Nanobody design against a Paenibacillus DUF3024 domain-containing protein

The nanobody covers a surface where two helical stretches, neighbouring strands, a short loop and the C-terminal tail come together, mixing hydrophobic side chains with charged ones. The target is a DUF3024 domain-containing protein from Paenibacillus, and the sequence used may be just one domain of it. All structures and outcomes here are model predictions, and none has been measured in an experiment.

Target sequence: MDDFTKKRIMKIMDSYTQNKVPVHLKNQIKVSYKIRGNNVTLIEERQGYKSDIWVQMPVAQFRIDEKRKWKVYWQDSKNKWHFIDDIEPNEDFETQLKIVDEGHNGMFWG

Starting nanobody (VHH): QVQLVESGGGLVQVGGSLRLSCVVSGSVSASQLMGWYRQAPGKRREMVADIIWRHLTFYAGSVKGRFTISRDNAKKTSYLQMNNVKPEDTGVYYCRLYKFGSYWGQGTQVTVSS

Predicted structure:
């Protein structure tokens, strides 16, 4: 993705991930993101059995296509990503983030 | 817009059990933390239990192994199962929802009698 789009996504995701978990739990769980190429991955993290190790569990992946629309993907138990066909591709990243945040009928967050 | 209503408080004997319920009216999602706090007279409100995401739970050390938090997302409800209660468990129990800040219920009194 271009540098302008990447900076905008970073601003949105920095704010989202910093405000998702209450302060009293931030030493035990967190939400993070990674940007690689056209892909934005939302990640849930928790401390493992050793307190200095964080276990990362992907929640969702947002992929911008050649038409500048964001598609939402979920990861199965074999670490394969699948397009979610009942979430319409959309130019507005924040719309797609809101759908994931709200859980989409229990698909995300449990 | 969001209201939380606790129920199930009351008098319980030492070593007994009590189950608290909290129903959320309004919007709640699985991504949002639900919790229970308590306040004894003259003390600050303290965390008792939290539940987030795929039923990931956290407990205060003083209640671990005795209390169990659970939630039913379809019913927008959290539960606190209080077992083997002690006199120090006496206080007002508050339900919490963390959604762009915190929403609190009005509280339900739990009194542990010897």

Residues are numbered sequentially along each chain, without an antibody numbering scheme. Mutations are always in the binder, and target residues are marked as such. Each round mutates the incumbent, the best design so far, and is compared with it.

1. W53→A in CDR2 makes predicted affinity fall sharply. The tryptophan lies against target I29, V31, E44 and W109, spanning the strands and the tail. The alanine variant cannot be placed with confidence, probably because a methyl group fills so little of the space the indole ring occupies. The starting design remains the incumbent.

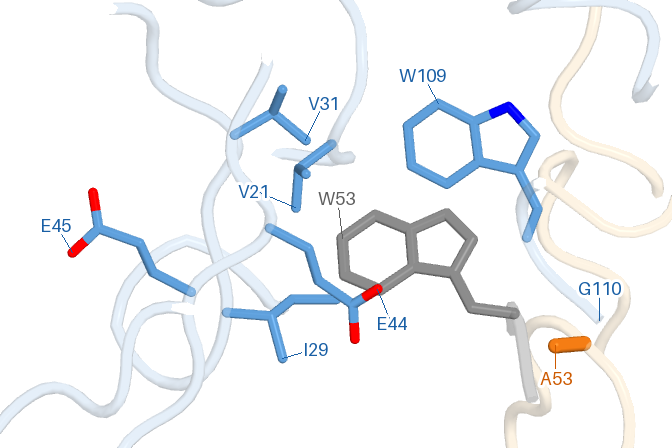
W53→A laid onto the earlier pose near target I29, V31, E44 and W109, with the old side chain gray, the new one orange and target residues blue. These views use one predicted model apiece and draw its polar contacts as dashes; the text counts only contacts that most of the models share.

2. With D50→S and R54→F, both in CDR2, computed binding goes down. D50 hydrogen-bonds to target H24, while R54 makes a backbone-to-backbone hydrogen bond with target W109 and rests against W109 and G110. Serine may be too short to reach the histidine, and phenylalanine removes a flexible positive side chain. The new pose is uncertain and either could be responsible, so both are dropped.

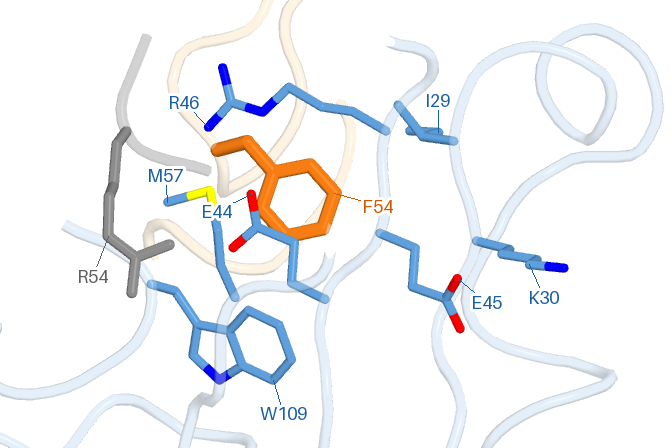
R54→F laid onto the earlier pose, near target E44, R46 and W109.

3. A30→V in CDR1 and Y98→F in CDR3 give a design that is less likely to bind, by the model. A30 only grazes target F108 and W109, and Y98 leans on target P22. One mutation adds a branch next to the backbone and the other removes a hydroxyl. With no reliable pose, the contacts do not explain the loss. Neither is kept.

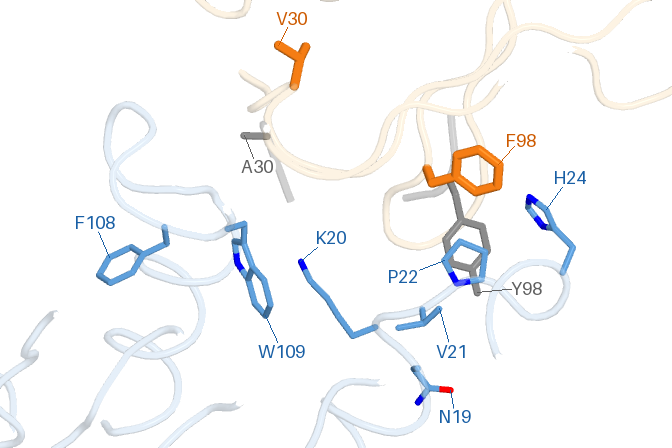
Y98→F and A30→V, with target K20, P22, F108 and W109.

4. The predicted effect of L33→H in CDR1 is negative. Leucine sits against target P22 and L25, a small nonpolar patch. A rigid, polar imidazole plausibly fits that spot poorly, though the model settles on no arrangement that would show it. L33 stays.

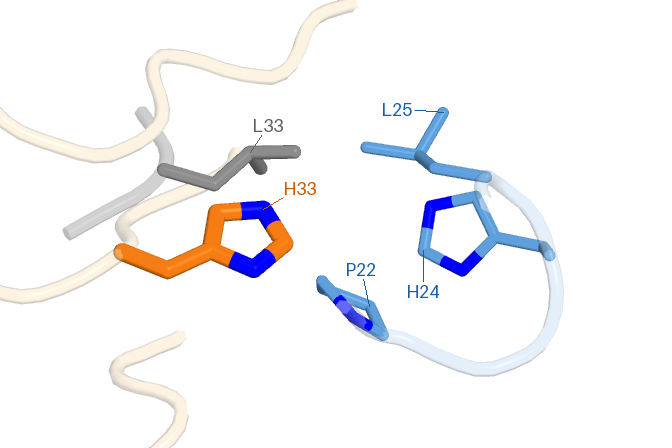
L33→H beside target P22, H24 and L25.

5. Together, S29→R, L56→T, F58→Y and Y98→E are far inferior by the score. In CDR1, S29 hydrogen-bonds to the backbone of target D101 and touches E102. In CDR2, L56 contacts target I29 and R46, and F58 covers target L25, Q28 and I29. Three of the mutations make packing side chains more polar, including a charge where Y98 meets target P22. That may weaken the hydrophobic contact, but the pose is unresolved and no single cause stands out. The set is discarded.

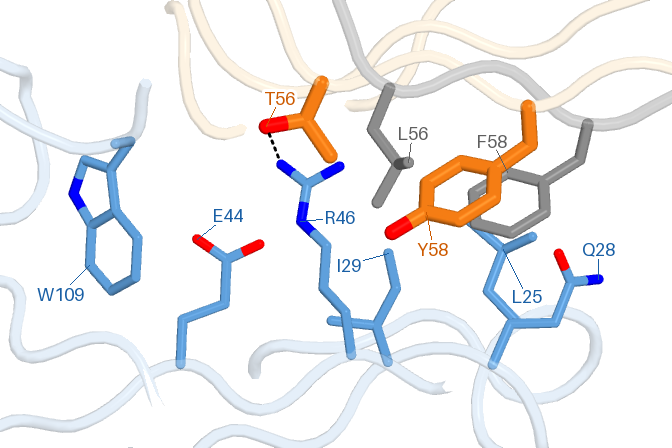
F58→Y and L56→T, with target L25, Q28, I29 and R46.

6. Predicted affinity falls with S31→D in CDR1. The serine hydrogen-bonds to target K20 and to the backbone of target D101, and it nestles against target W109. Aspartate might pair with the lysine, but it is larger, loses the hydroxyl donor and brings a negative charge close to D101. These costs probably dominate, although no dependable pose emerges. S31 is retained.

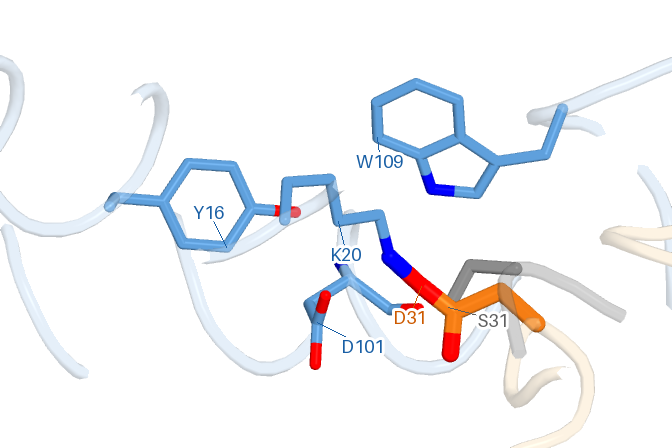
S31→D among target Y16, K20, D101 and W109.

7. S31→I, I52→F, F58→L and R96→K make computed binding go down. Isoleucine has no side-chain group to replace the hydrogen bonds of S31. Binder I52 and F58 both contact target I29, so enlarging one and shrinking the other should reshape the packing there. R96, in CDR3, only brushes target P22 and H24. The variant has no trustworthy pose to separate these effects, and the incumbent stands.

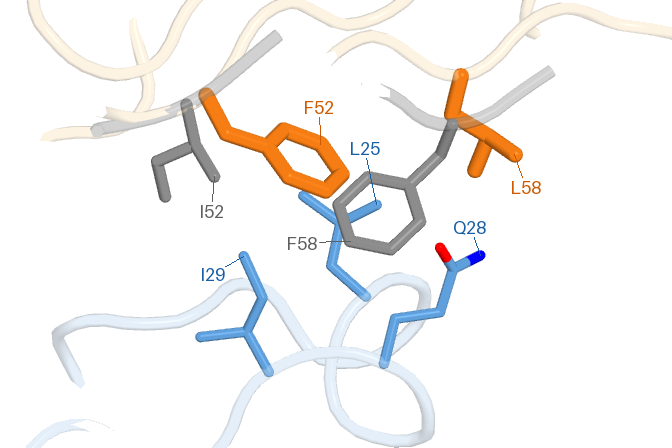
F58→L and I52→F facing target L25, Q28 and I29.

8. Y98→F and F100→G, both in CDR3, are superior by the score. Where tyrosine touches only target P22, phenylalanine lies along target K20, V21 and P22, and a nonpolar ring may settle more easily on this stretch. Position 100 makes no lasting target contact before or after, so any effect of glycine is presumably through loop shape. Y98→F also appears in round 3 with the opposite result, so its partner seems to matter. The pair becomes the new incumbent.

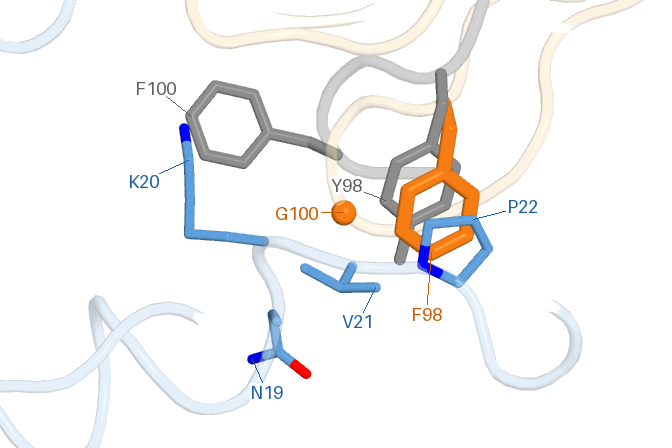
Y98→F and F100→G, with target N19, K20, V21 and P22.

9. With S31→E, L33→I, D50→N and I52→F, the design is much less likely to bind, by the model. In the incumbent, S31 hydrogen-bonds to target K20 and to both the side chain and backbone of target D101, an awkward setting for a long acid. The other mutations alter the residues meeting target P22, H24 and I29, respectively. The model cannot dock the variant confidently, so the blame stays shared and none is kept.

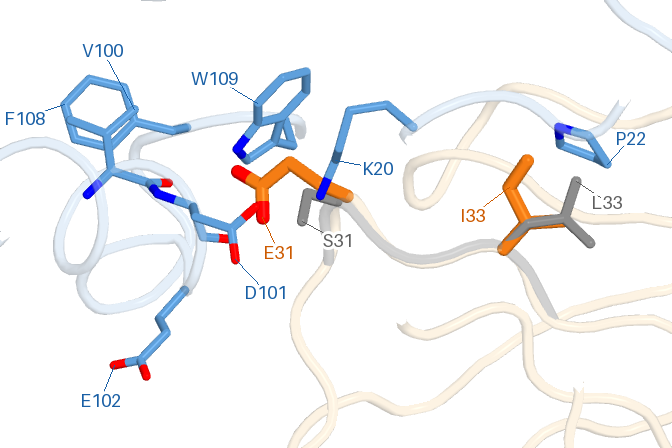
S31→E and L33→I laid onto the earlier pose, near target K20, P22, D101 and W109.

10. The predicted effect of S29→M, D50→E, L56→F and F58→E is strongly negative. Methionine gives up the hydroxyl of S29 beside target D101, glutamate lengthens the acid that meets target H24, and phenylalanine adds bulk at target R46. F58→E puts a charge against target L25 and I29, a plausible liability, though the pose is too uncertain to confirm it. All are rejected.

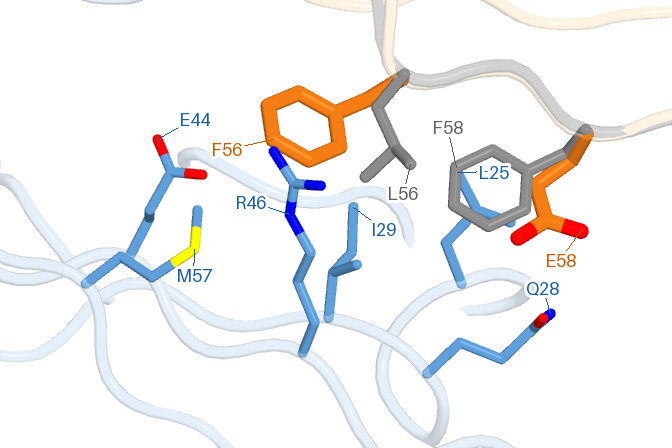
L56→F and F58→E laid onto the earlier pose, near target L25, Q28, I29 and R46.

11. F98→H makes computed binding go down. The phenyl ring lies along target K20, V21 and P22, and histidine offers a smaller, more polar ring. In this background it may lose packing without finding a compensating hydrogen bond, but its placement is uncertain. The incumbent keeps F98.

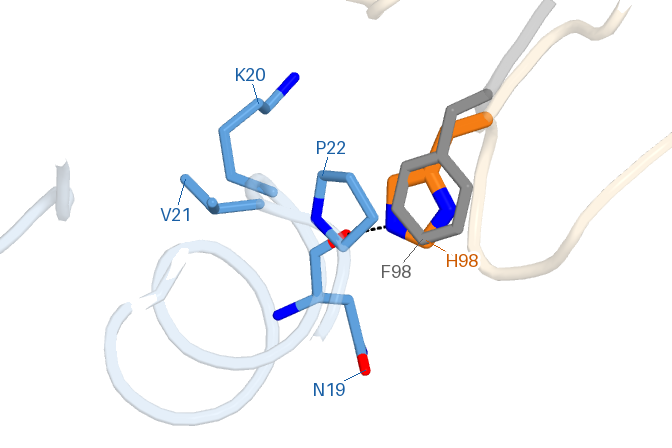
F98→H next to target N19, K20, V21 and P22.

12. After A30→S, S31→P, W53→F and F58→W, predicted affinity falls steeply. A30 is only in glancing contact with the target, but proline removes both the hydroxyl and the backbone NH of S31 beside target K20 and D101. The aromatic swaps shrink the ring at target V31 and W109 and enlarge the one at target L25 and Q28. Any of these could matter, and no convincing pose results. The incumbent is unchanged.

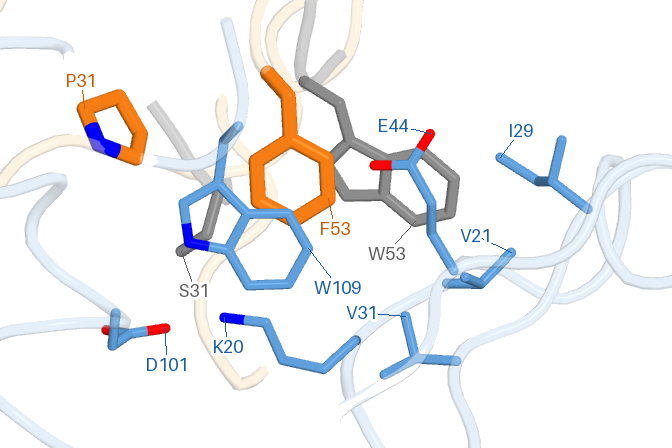
W53→F and S31→P laid onto the earlier pose, near target K20, V31, D101 and W109.

13. S29→P is far inferior by the score. Serine hydrogen-bonds to the backbone of target D101 and rests on target E102. Proline cannot donate a hydrogen bond and restricts the backbone, which may not suit CDR1 as it is arranged in this incumbent. The model finds no firm pose, and S29 stays.

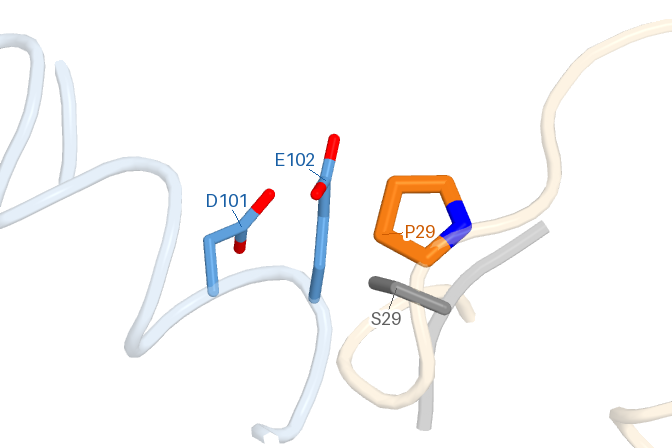
S29→P beside target D101 and E102.

14. With A30→V and F58→Y, computed binding goes down markedly. Valine adds a branch where A30 skims target E102, F108 and W109, while tyrosine adds a hydroxyl to the ring covering target L25, Q28 and I29. Each has appeared in an earlier losing combination, but neither alone. The unresolved pose leaves the size of the loss unexplained, and both are dropped.

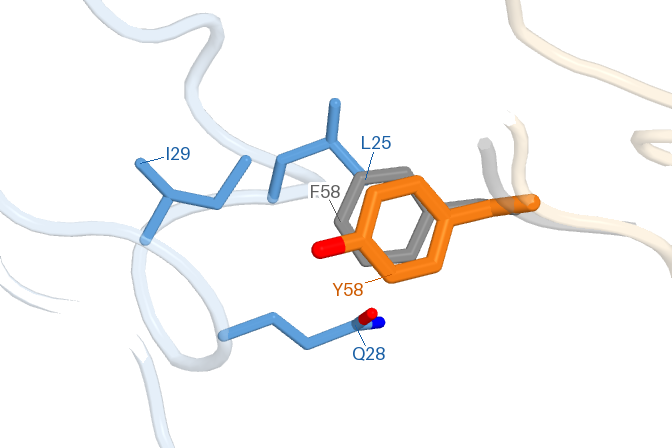
F58→Y against target L25, Q28 and I29.

15. S31→D and L56→I leave the design far less likely to bind, by the model. Aspartate again replaces the hydroxyl that bonds to target K20 and D101, and isoleucine changes the branching of the residue on target R46. No reliable pose is found. Round 6 makes aspartate the likelier culprit, though isoleucine may add to the loss. Neither is carried forward.

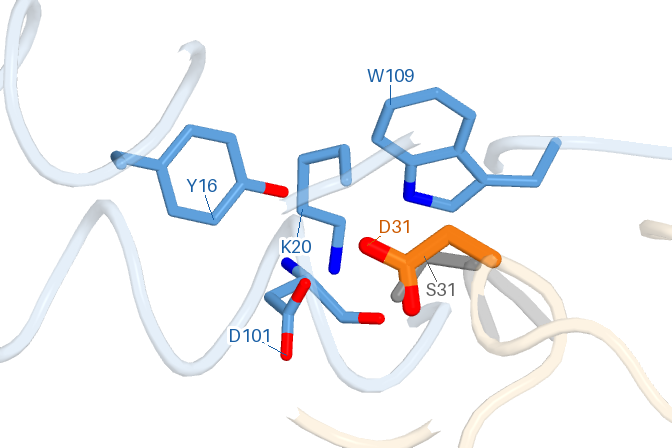
S31→D laid onto the earlier pose, among target Y16, K20, D101 and W109.

16. Predicted affinity rises with A30→L. Like alanine, leucine only grazes target F108 and W109. The differences lie elsewhere: the backbone of S31 gains a hydrogen bond to target K20, and W53 loses contact with target V31. Leucine may therefore act by adjusting how CDR1 sits, in a way that valine, branched closer to the backbone, perhaps cannot. L30 joins the incumbent.

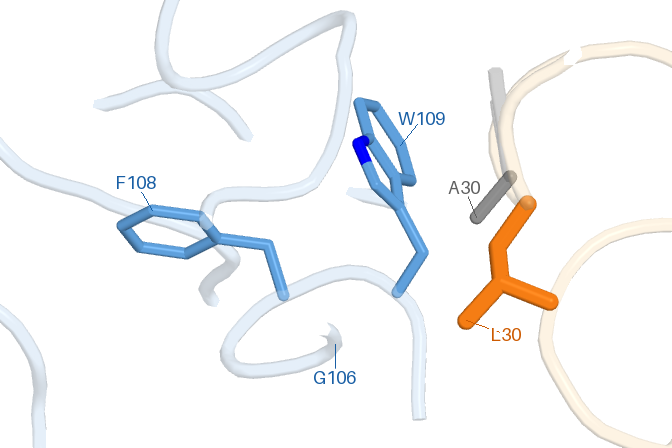
A30→L near target G106, F108 and W109.

17. The predicted effect of Q32→S, L33→T, I52→L and F98→H is positive. H98 hydrogen-bonds to the backbone of target N19 and keeps contact with target V21 and P22, though it no longer packs against K20. T33 retains target P22 but gives up L25, L52 still meets target I29, and S32 loses the faint contacts of Q32 with target K20 and D101. Elsewhere, W53 leaves target R46, regains V31 and hydrogen-bonds to E44, while R54 forms a salt bridge with target E44. Histidine alone loses in round 11, so its fit seems to depend on the surrounding residues. No one mutation can be credited, and all four are carried forward.

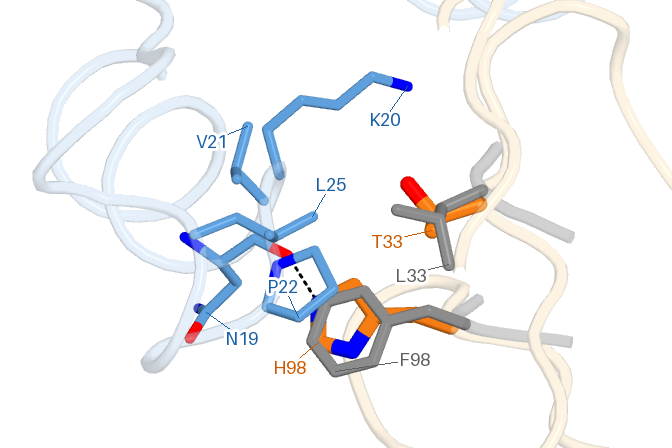
F98→H and L33→T, with target N19, V21, P22 and L25.

18. With S29→P and R96→Y, computed binding goes up. In this incumbent, S29 touches target E102 but no longer has its hydrogen bond to D101, and proline packs against both residues. L30 gains packing and a backbone-to-backbone hydrogen bond with target E102, and S31 gains a similar bond with target D101, while F58 loses target I29. Y96, like arginine, hardly reaches target P22 and H24. Unlike in round 13, proline has no hydrogen bond to displace and may steady a loop that has already shifted, although its share cannot be separated from that of tyrosine. Both are kept.

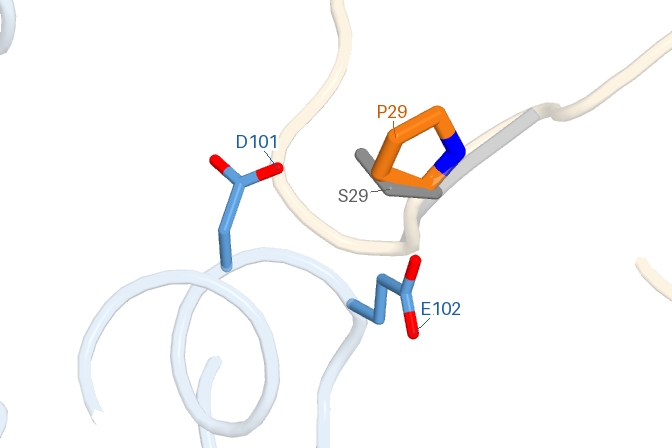
S29→P with target D101 and E102.

The design from round 18 is the best overall. It is far superior to the start by the score, and its interface is modelled with confidence.

Final nanobody: QVQLVESGGGLVQVGGSLRLSCVVSGSVPLSSTMGWYRQAPGKRREMVADILWRHLTFYAGSVKGRFTISRDNAKKTSYLQMNNVKPEDTGVYYCYLHKGGSYWGQGTQVTVSS

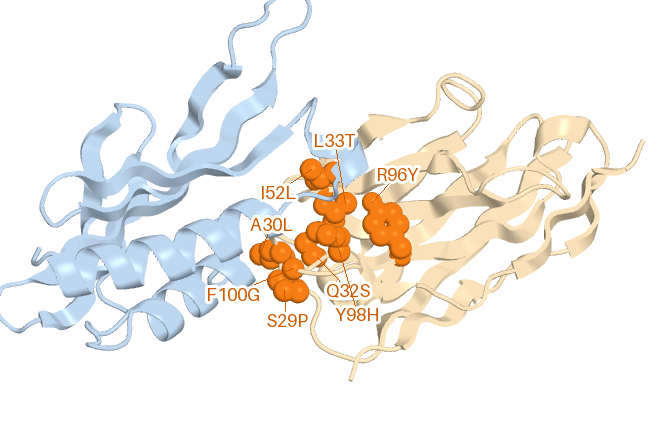
The whole final complex, with the target pale blue, the binder pale orange and side chains that differ from the start as orange spheres.

In CDR1, the predictions favor a loop whose backbone pairs with target D101 and E102. Position 31 wants a small hydroxyl side chain that bonds to target K20 and D101. Aspartate there lowers predicted affinity on its own, and every other replacement appears in a losing design. Leucine is favored at 30, while proline at 29 is favored only in the later background, alongside Y96.

In CDR2, the predictions favor a large aromatic at 53, with tryptophan spanning target I29, V31, E44 and W109, and an arginine at 54 that reaches target E44 and the tail despite the like charge of target R46. L52, L56 and F58 provide nonpolar cover for target L25, Q28, I29 and R46, while D50 and framework Y37 hydrogen-bond to target H24. Mutations at 50, 54, 56 and 58 are tested only in combinations, so the case for those residues is weaker.

Around target P22, the predictions favor leucine or threonine at 33 and a ring at 98, either phenylalanine or, in a suitable background, histidine bonded to the backbone of target N19. They argue against a tiny side chain at 53, an acid at 31 and histidine at 33, and against assuming that a mutation behaves the same way once its neighbours have changed.